# Side-chain swaps in a nanobody against rhamnose mutarotase

The target is a eukaryotic rhamnose mutarotase, an enzyme that interconverts the two anomers of rhamnose. The site is mostly helical, with a short stretch of loop.

Target sequence: MAPKRVCQIIRIKPDRLDEYVHLHANAWPGVLETLEQAHFKNYTIHHYAENNLLIAHFTYVGDDWEGDCQKIAENEETRRWWALTDGMQESLVEGATGSGGEKGWWVDLPEVFHFEGSR

Starting nanobody: QVQLQESGGGLVQPGGSLRLSCAASGDFDSLFFSGWYRQSPGKQRELVATISKKGHIDHVYSVKGRFTISRENAKNAWYLQMNSLKPEDTGVYYCHAILDDFKESWGQGTQVTVSS

Predicted complex (target, then binder):
């Protein structure tokens, strides 16, 4: 199955940015292991201050996207992590309740260009 | 090393109140997050309330308006005032903290039982 490139955005509450950055600089081992077991590669989060945006990007190399996302959402350490980070963020999804919610939390952006490069 | 000590659990009738206390001791400078989780029988541990170093508070929806988290910085202590208790609030309540190392710290848990 071809790799899935994912790009997502959400707003950060500007007075929570320092907490968010410090927490991610010290990400919990179980959270990182859960991402690894879900086949997430090259996970980065960038910040655009003018619009208070967080931009997440990663490559998914698994073969069961929905199943792997469900395993992430069932992980207890990840749910505790989300309980902290969700409070720092403001979803762009109407009616969203959090990362584990039915409506989602981050907004997925369509890819408009990709260049793999040869070497 | 850091230790978290809970107190204040017990048996109470529906509609009653309890106040949980947690104190952090050991080698650290500040409480980055302070909070309470609970575990009902057969369920995962879930957030009840948390307060950040800057005073930002989050509650799980089912306790909003009934439970209040507060923090006493001079004592490195935080509290959960639980009012209008319901049988569904029964569980083991754990204090939880994120300290200078940004890792989780847990208390041993205190039982809260709401039954007539």
């Amino acid at each position: 199955m071809a790799p899935k490139r994912v790009c997502q955005i959400i707003r950060i509450k500007p007075d929570r940015l320092d907490e968010y950055v410090h927490l991610h600089a010290n990400a919990w081992p179980g959270v990182l292991e859960t991402l690894e077991q879900a086949h997430f590669k090259n996970y980065t989060i960038h910040h655009y201050a003018e619009n208070n945006l967080l931009i997440a990007h990663f490559t998914y190399v698994g073969d069961d996207w929905e199943g792997d996302c469900q395993k992430i959402a069932e992980n207890e350490e990840t749910r505790r992590w989300w309980a902290l980070t969700d409070g720092m963020q403001e979803s762009l999804v109407e009616g969203a309740t959090g990362s584990g919610g039915e409506k989602g939390w981050w907004v997925d952006l369509p890819e408009v260009f990709h260049f793999e490069g040869s070497r | 090393q850091v230790q978290l000590q809970e107190s204040g659990g017990g048996l109470v009738q529906p509609g009653g109140s309890l106040r949980l206390s947690c104190a952090a001791s050991g080698d650290f400078d500040s409480l980055f997050f302070s909070g309470w989780y609970r575990q009902s029988p057969g369920k995962q541990r879930e957030l009840v309330a948390t307060i950040s170093k800057k005073g930002h508070i989050d509650h799980v929806y089912s306790v909003k308006g009934r439970f209040t988290i507060s923090r006493e910085n001079a004592k490195n202590a935080w509290y959960l005032q639980m009012n209008s208790l319901k049988p569904e609030d029964t569980g083991v309540y754990y204090c939880h903290a994120i300290l200078d190392d940004f890792k989780e710290s847990w208390g041993q848990g205190t039982q809260v039982t709401v039954s007539s």

All structures and binding effects here come from calculation, not experiment. Numbering is sequential along each chain. Every swap is in the nanobody, and each variant is compared with the parent, the best design so far.

## T to L at position 50, I to V at position 98

Q: What follows from these swaps in CDR2 and CDR3?

A: Predicted binding is stronger, and this variant becomes the parent. T50 only grazes target L84, whereas the larger, nonpolar leucine rests against it. Valine at 98 gives up L84 but keeps target W28. The hydrophobic patch may be better shared this way, though neither swap is tested alone.

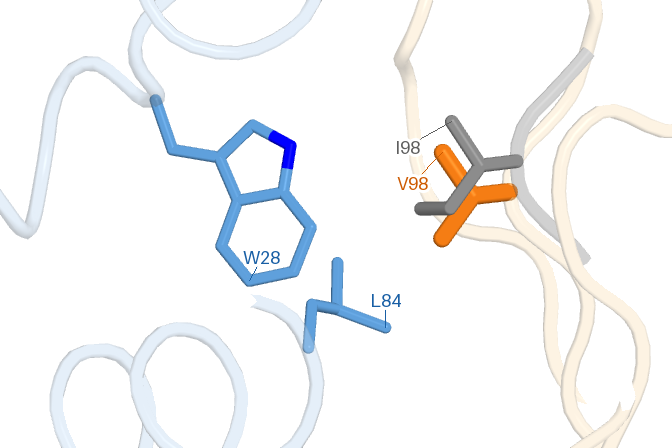
I to V at position 98 near target W28 and L84, with the old side chain gray, the new one orange and target residues blue. Only one of the repeated predictions is pictured each time, with dashes for its possible hydrogen bonds; the discussion ignores those that don't recur across predictions.

## L to Q at position 50, S to P at position 52

Q: How does this CDR2 pair fare?

A: It is predicted to be neutral, so the parent stays. Glutamine trades contact with target L84 for a hydrogen bond to the target's A83 backbone. Proline, like the serine here, only brushes target R16. Binder V98 picks up L84 while binder H56 loses target D15 and R16, so gains and losses may cancel.

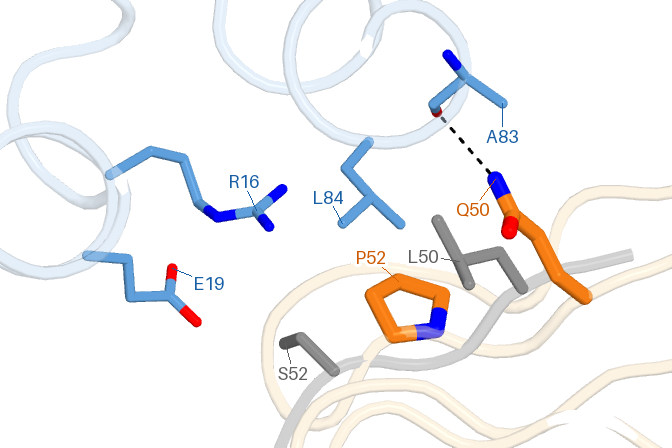
L to Q at position 50 and S to P at position 52, with target R16, E19, A83 and L84.

## S to I at position 52, F to L at position 102

Q: What do these aliphatic side chains do in CDR2 and CDR3?

A: The calculation strongly disfavors them, and gives no reliable binding arrangement. In the parent, F102 lies against target H22, L23 and N26, and S52 sits near target R16 and E19. Isoleucine may crowd that charged spot, but the two effects cannot be separated.

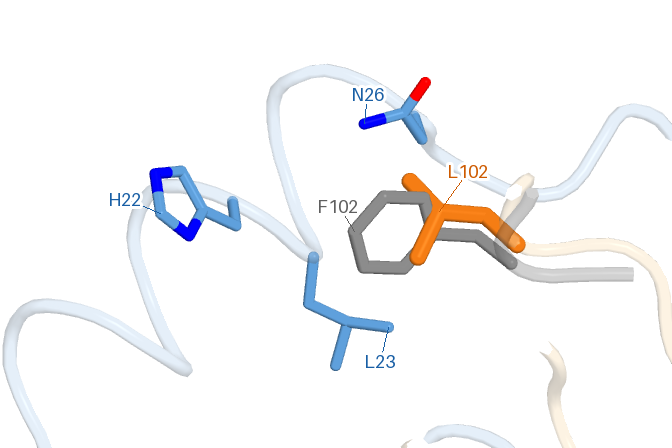
F to L at position 102, laid onto the parent's pose, with target H22, L23 and N26.

## F to E at position 32, E to F at position 104

Q: What if CDR1 and CDR3 exchange a ring and an acid?

A: Predicted binding is much weaker, and the variant cannot be placed with confidence. F32 lies against target E19, where another acid would probably be repelled. Phenylalanine at 104 cannot replace E104's salt bridge to target R80. Either could account for the result.

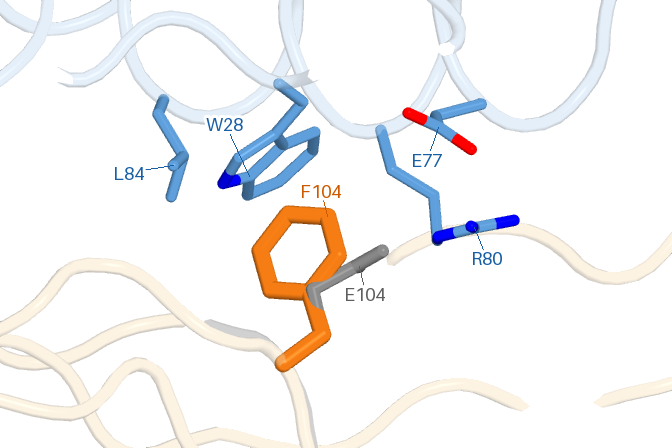
E to F at position 104, laid onto the parent's pose, with target W28, E77, R80 and L84.

## F to V at position 102

Q: How does a smaller side chain fare here in CDR3?

A: It is expected to help, and is carried forward. Valine keeps the contacts with target H22, L23 and N26 and the backbone hydrogen bond to W28, and now also nestles against W28. Binder F32 and D100 reach target H22, and binder K54 forms a salt bridge with target D18. Removing the ring may let the loops settle closer.

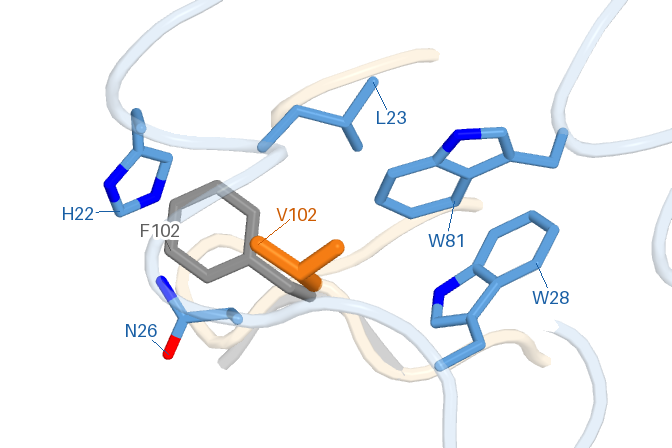
F to V at position 102, with target H22, L23, N26, W28 and W81.

## S to M at position 34

Q: Does a longer CDR1 side chain matter here?

A: Predicted binding is about the same, and the parent is kept. Neither serine nor methionine touches the target consistently, which probably explains the indifference. Binder E104 loses some packing against target R80 at no evident cost.

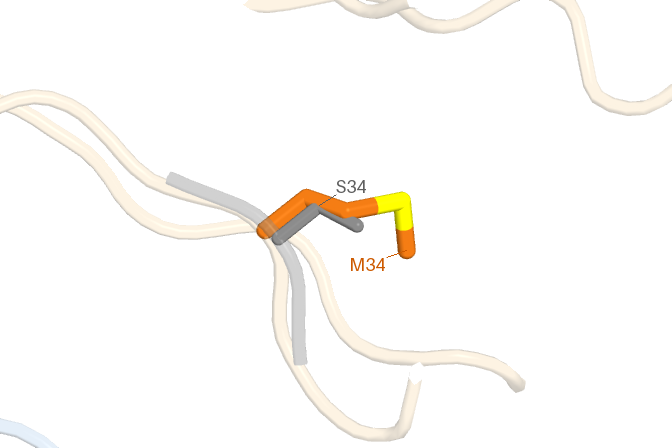
S to M at position 34, with no target residue close enough to draw.

## D to E at position 58, D to L at position 100, V to N at position 102, K to T at position 103

Q: What comes of one CDR2 swap and three in CDR3?

A: Together they are predicted to strengthen binding, and all four enter the parent. The amide of N102 adds hydrogen bonds to the target backbone at H22, L23 and N26, and another to H22 itself. L100 keeps its backbone bond to H22 and adds packing there. The longer E58 reaches target G87, position 103 makes no lasting contact, and binder L50 loses target L84. The new hydrogen bonds are a plausible cause, but no swap is isolated.

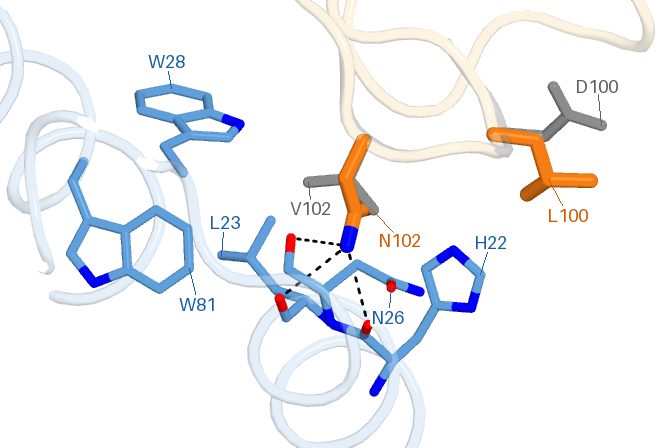
V to N at position 102 and D to L at position 100, with target H22, L23, N26, W28 and W81.

## F to I at position 33, S to L at position 52

Q: How are these CDR1 and CDR2 swaps judged?

A: They are expected to hurt badly. F33 spans target L84 and M88, while isoleucine reaches only L84. Leucine touches target E19 but lacks the hydroxyl with which S52 hydrogen bonds to it in this parent. Binder K54 and H56 also lose their bonds to target D15. New salt bridges from binder E58 to target K13 and R16 apparently cannot compensate.

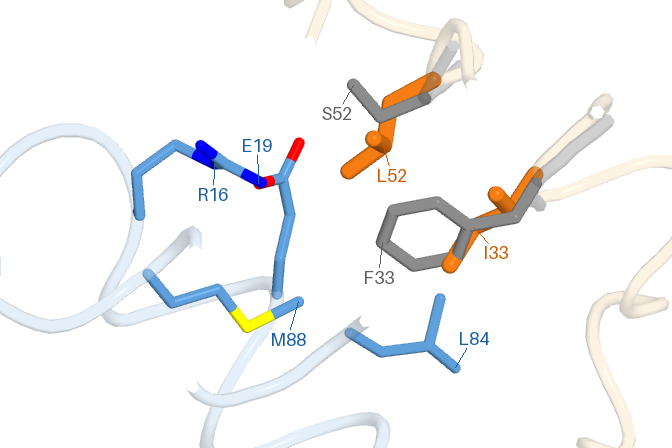
F to I at position 33 and S to L at position 52, with target R16, E19, L84 and M88.

## V to P at position 98, N to T at position 102

Q: What is the effect of this CDR3 pair?

A: It is predicted to be highly deleterious, with no dependable model of the complex. Proline may distort the backbone where V98 meets target W28, and threonine lacks the amide that bonds to the target backbone. Since the similarly shaped valine is accepted at 102, proline is a reasonable but unproven suspect.

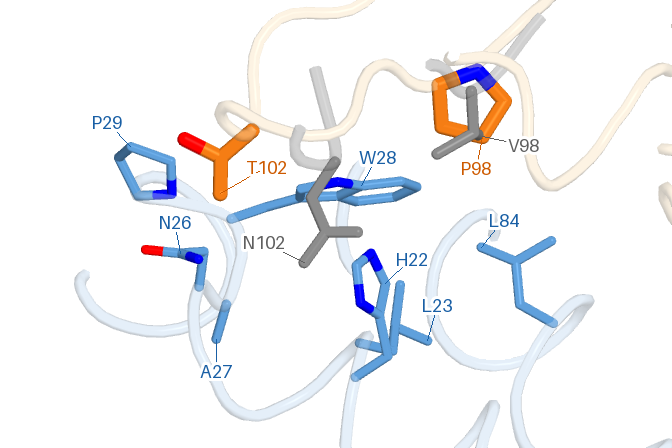
N to T at position 102 and V to P at position 98, laid onto the parent's pose, with target H22, L23, N26, A27, W28, P29 and L84.

## E to R at position 104

Q: What does reversing this CDR3 charge do?

A: Predicted binding is far weaker, and no convincing pose emerges. E104 leans on target W28 and pairs with target R80, despite lying near the acidic target E77. Arginine might suit E77, but it would replace the salt bridge with repulsion, suggesting that R80 matters more.

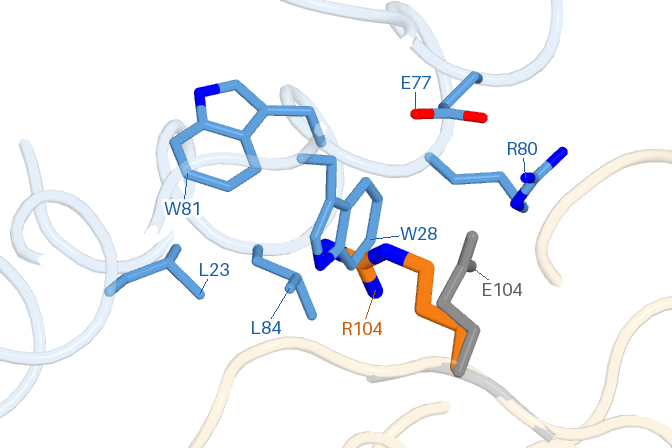
E to R at position 104, laid onto the parent's pose, with target L23, W28, E77, R80, W81 and L84.

## L to S at position 100, E to L at position 104

Q: What if CDR3 carries its leucine at a different position?

A: The variant is heavily disfavored by the calculation. Serine keeps the backbone bond to target H22 but loses the packing. L104 still touches target W28 and removes the like charge near E77, yet gives up the R80 salt bridge. Binder Q44 and K54 lose bonds to the target backbone too. This fits a need for an acid at 104, although S100 may contribute.

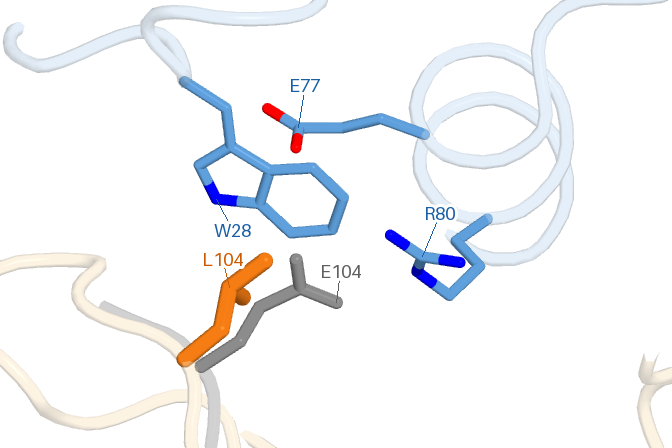
E to L at position 104, with target W28, E77 and R80.

## E to S at position 58

Q: How does shortening this CDR2 side chain turn out?

A: It is predicted to make little difference, and E58 stays. Serine hardly reaches target G87, while binder L50 regains target L84. The G87 contact therefore seems dispensable.

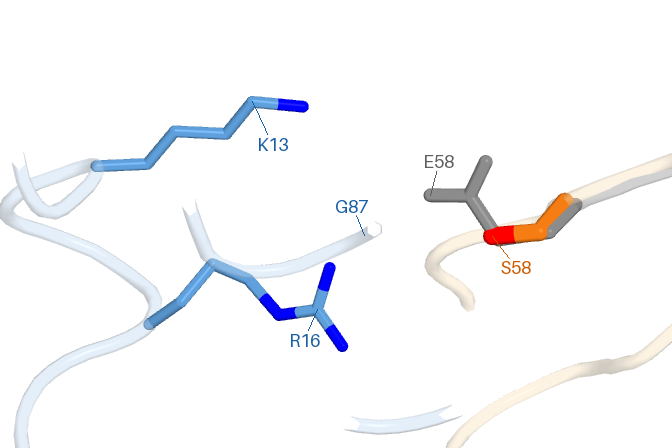
E to S at position 58, with target K13, R16 and G87.

## F to G at position 33, H to Y at position 56, V to A at position 98, N to D at position 102

Q: What happens with swaps in all three CDRs?

A: They are predicted to weaken binding greatly, leaving the pose uncertain. Glycine and alanine remove nonpolar bulk that meets target L84, M88 and W28. Tyrosine may not reproduce H56's bonds to target D15 and R16, and aspartate cannot donate hydrogen bonds as N102 does. No single swap can be blamed.

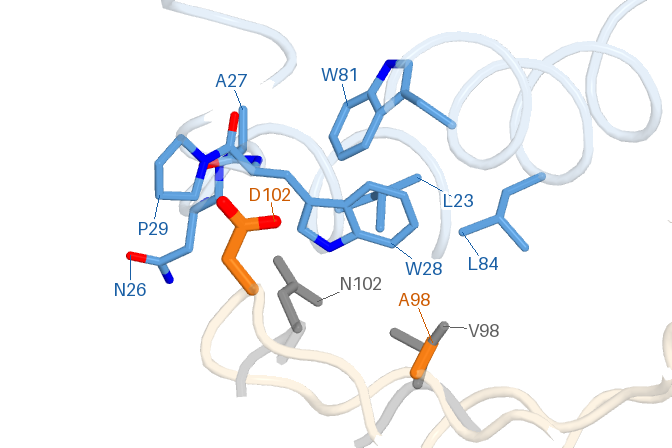
N to D at position 102 and V to A at position 98, laid onto the parent's pose, with target L23, N26, A27, W28, P29, W81 and L84.

## F to M at position 32, S to A at position 52

Q: How do these modest changes to CDR1 and CDR2 fare?

A: Predicted binding is much weaker. Methionine keeps target H22 and L23 but loses E19, and alanine cannot make serine's hydrogen bond to E19. Binder K54 also lets go of target D15 and D18. The pair seems to loosen the hold on this acidic stretch.

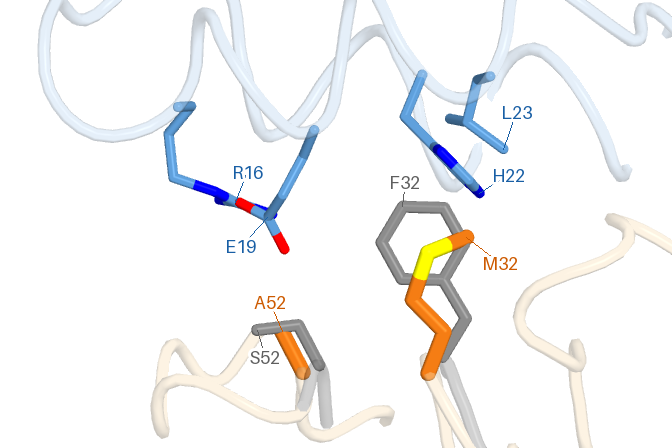
F to M at position 32 and S to A at position 52, with target R16, E19, H22 and L23.

## V to R at position 98

Q: What does a long, charged side chain do here in CDR3?

A: It is expected to hurt severely, and the complex cannot be modelled reliably. Valine sits against target W28, near L84 and R80. Arginine probably brings too much bulk and an unwelcome positive charge to that patch.

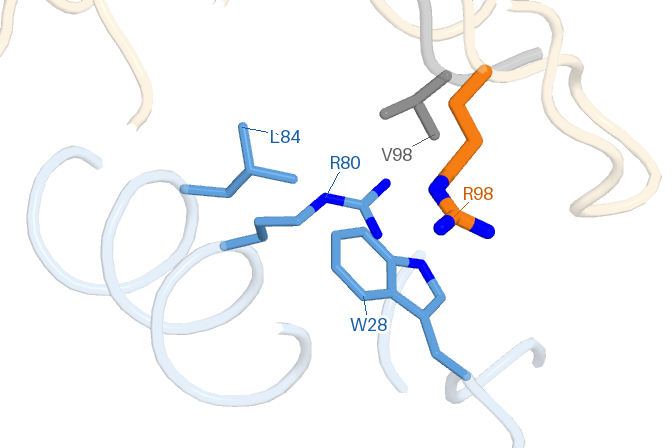
V to R at position 98, laid onto the parent's pose, with target W28, R80 and L84.

## H to D at position 56

Q: What results from an acid at this CDR2 position?

A: The calculation disfavors it by a wide margin. Histidine hydrogen bonds to target D15 and R16. Aspartate makes a salt bridge with R16 but sits near the like-charged target E19. The pose shifts, and binder S52 and K54 lose their bonds to target E19 and D18. Repulsion from the acidic neighbors probably outweighs the new pairing.

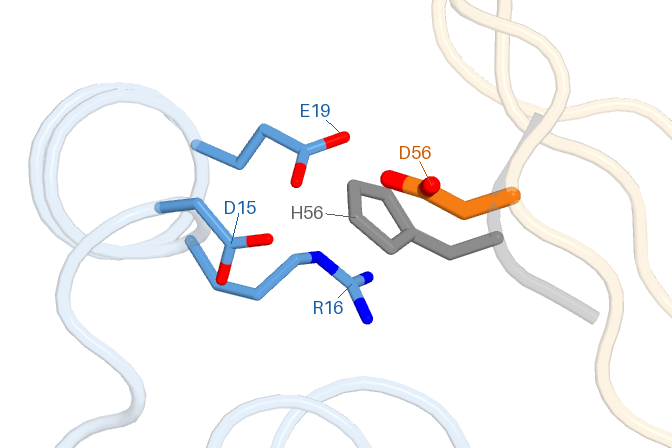
H to D at position 56, with target D15, R16 and E19.

## The resulting design

The best design is the parent carrying L50, E58, V98, L100, N102 and T103. Its modelled interface is confident, and its predicted binding is far stronger than the starting nanobody's.

Final sequence: QVQLQESGGGLVQPGGSLRLSCAASGDFDSLFFSGWYRQSPGKQRELVALISKKGHIEHVYSVKGRFTISRENAKNAWYLQMNSLKPEDTGVYYCHAVLLDNTESWGQGTQVTVSS

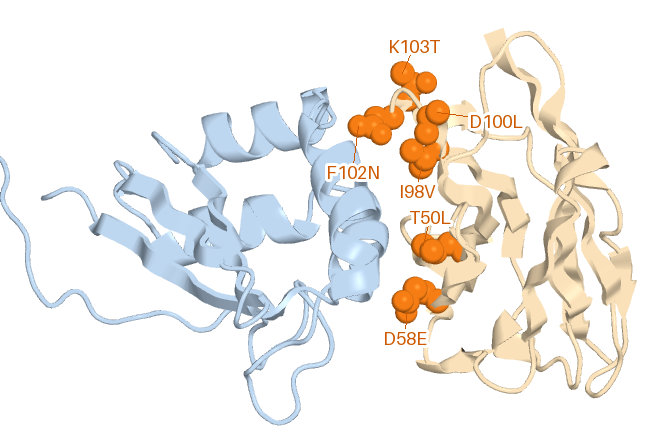
The final complex, with the target pale blue, the binder pale orange and side chains that differ from the start as orange spheres.

## What this target wants from a binder

In CDR3, the predictions favor a compact nonpolar residue at 98 against target W28 and an acid at 104 for target R80. At 102, valine is preferred to phenylalanine, and the best design combines a hydrogen-bonding asparagine there with leucine at 100 against target H22.

Elsewhere they favor keeping binder F32 on target E19, H22 and L23, and binder F33 on target L84 and M88, though both are only changed alongside other swaps. Binder S52, K54 and H56 supply polar partners for target D15, R16, D18 and E19. Framework residues Q44, Y37 and W106, never varied, meet the target helix running from E74 to R80.

Positions 34 and 58 look tolerant, and 50 accepts glutamine in one pairing. The predictions argue against arginine at 98 or 104, aspartate at 56 and, less certainly, large aliphatic side chains at 52.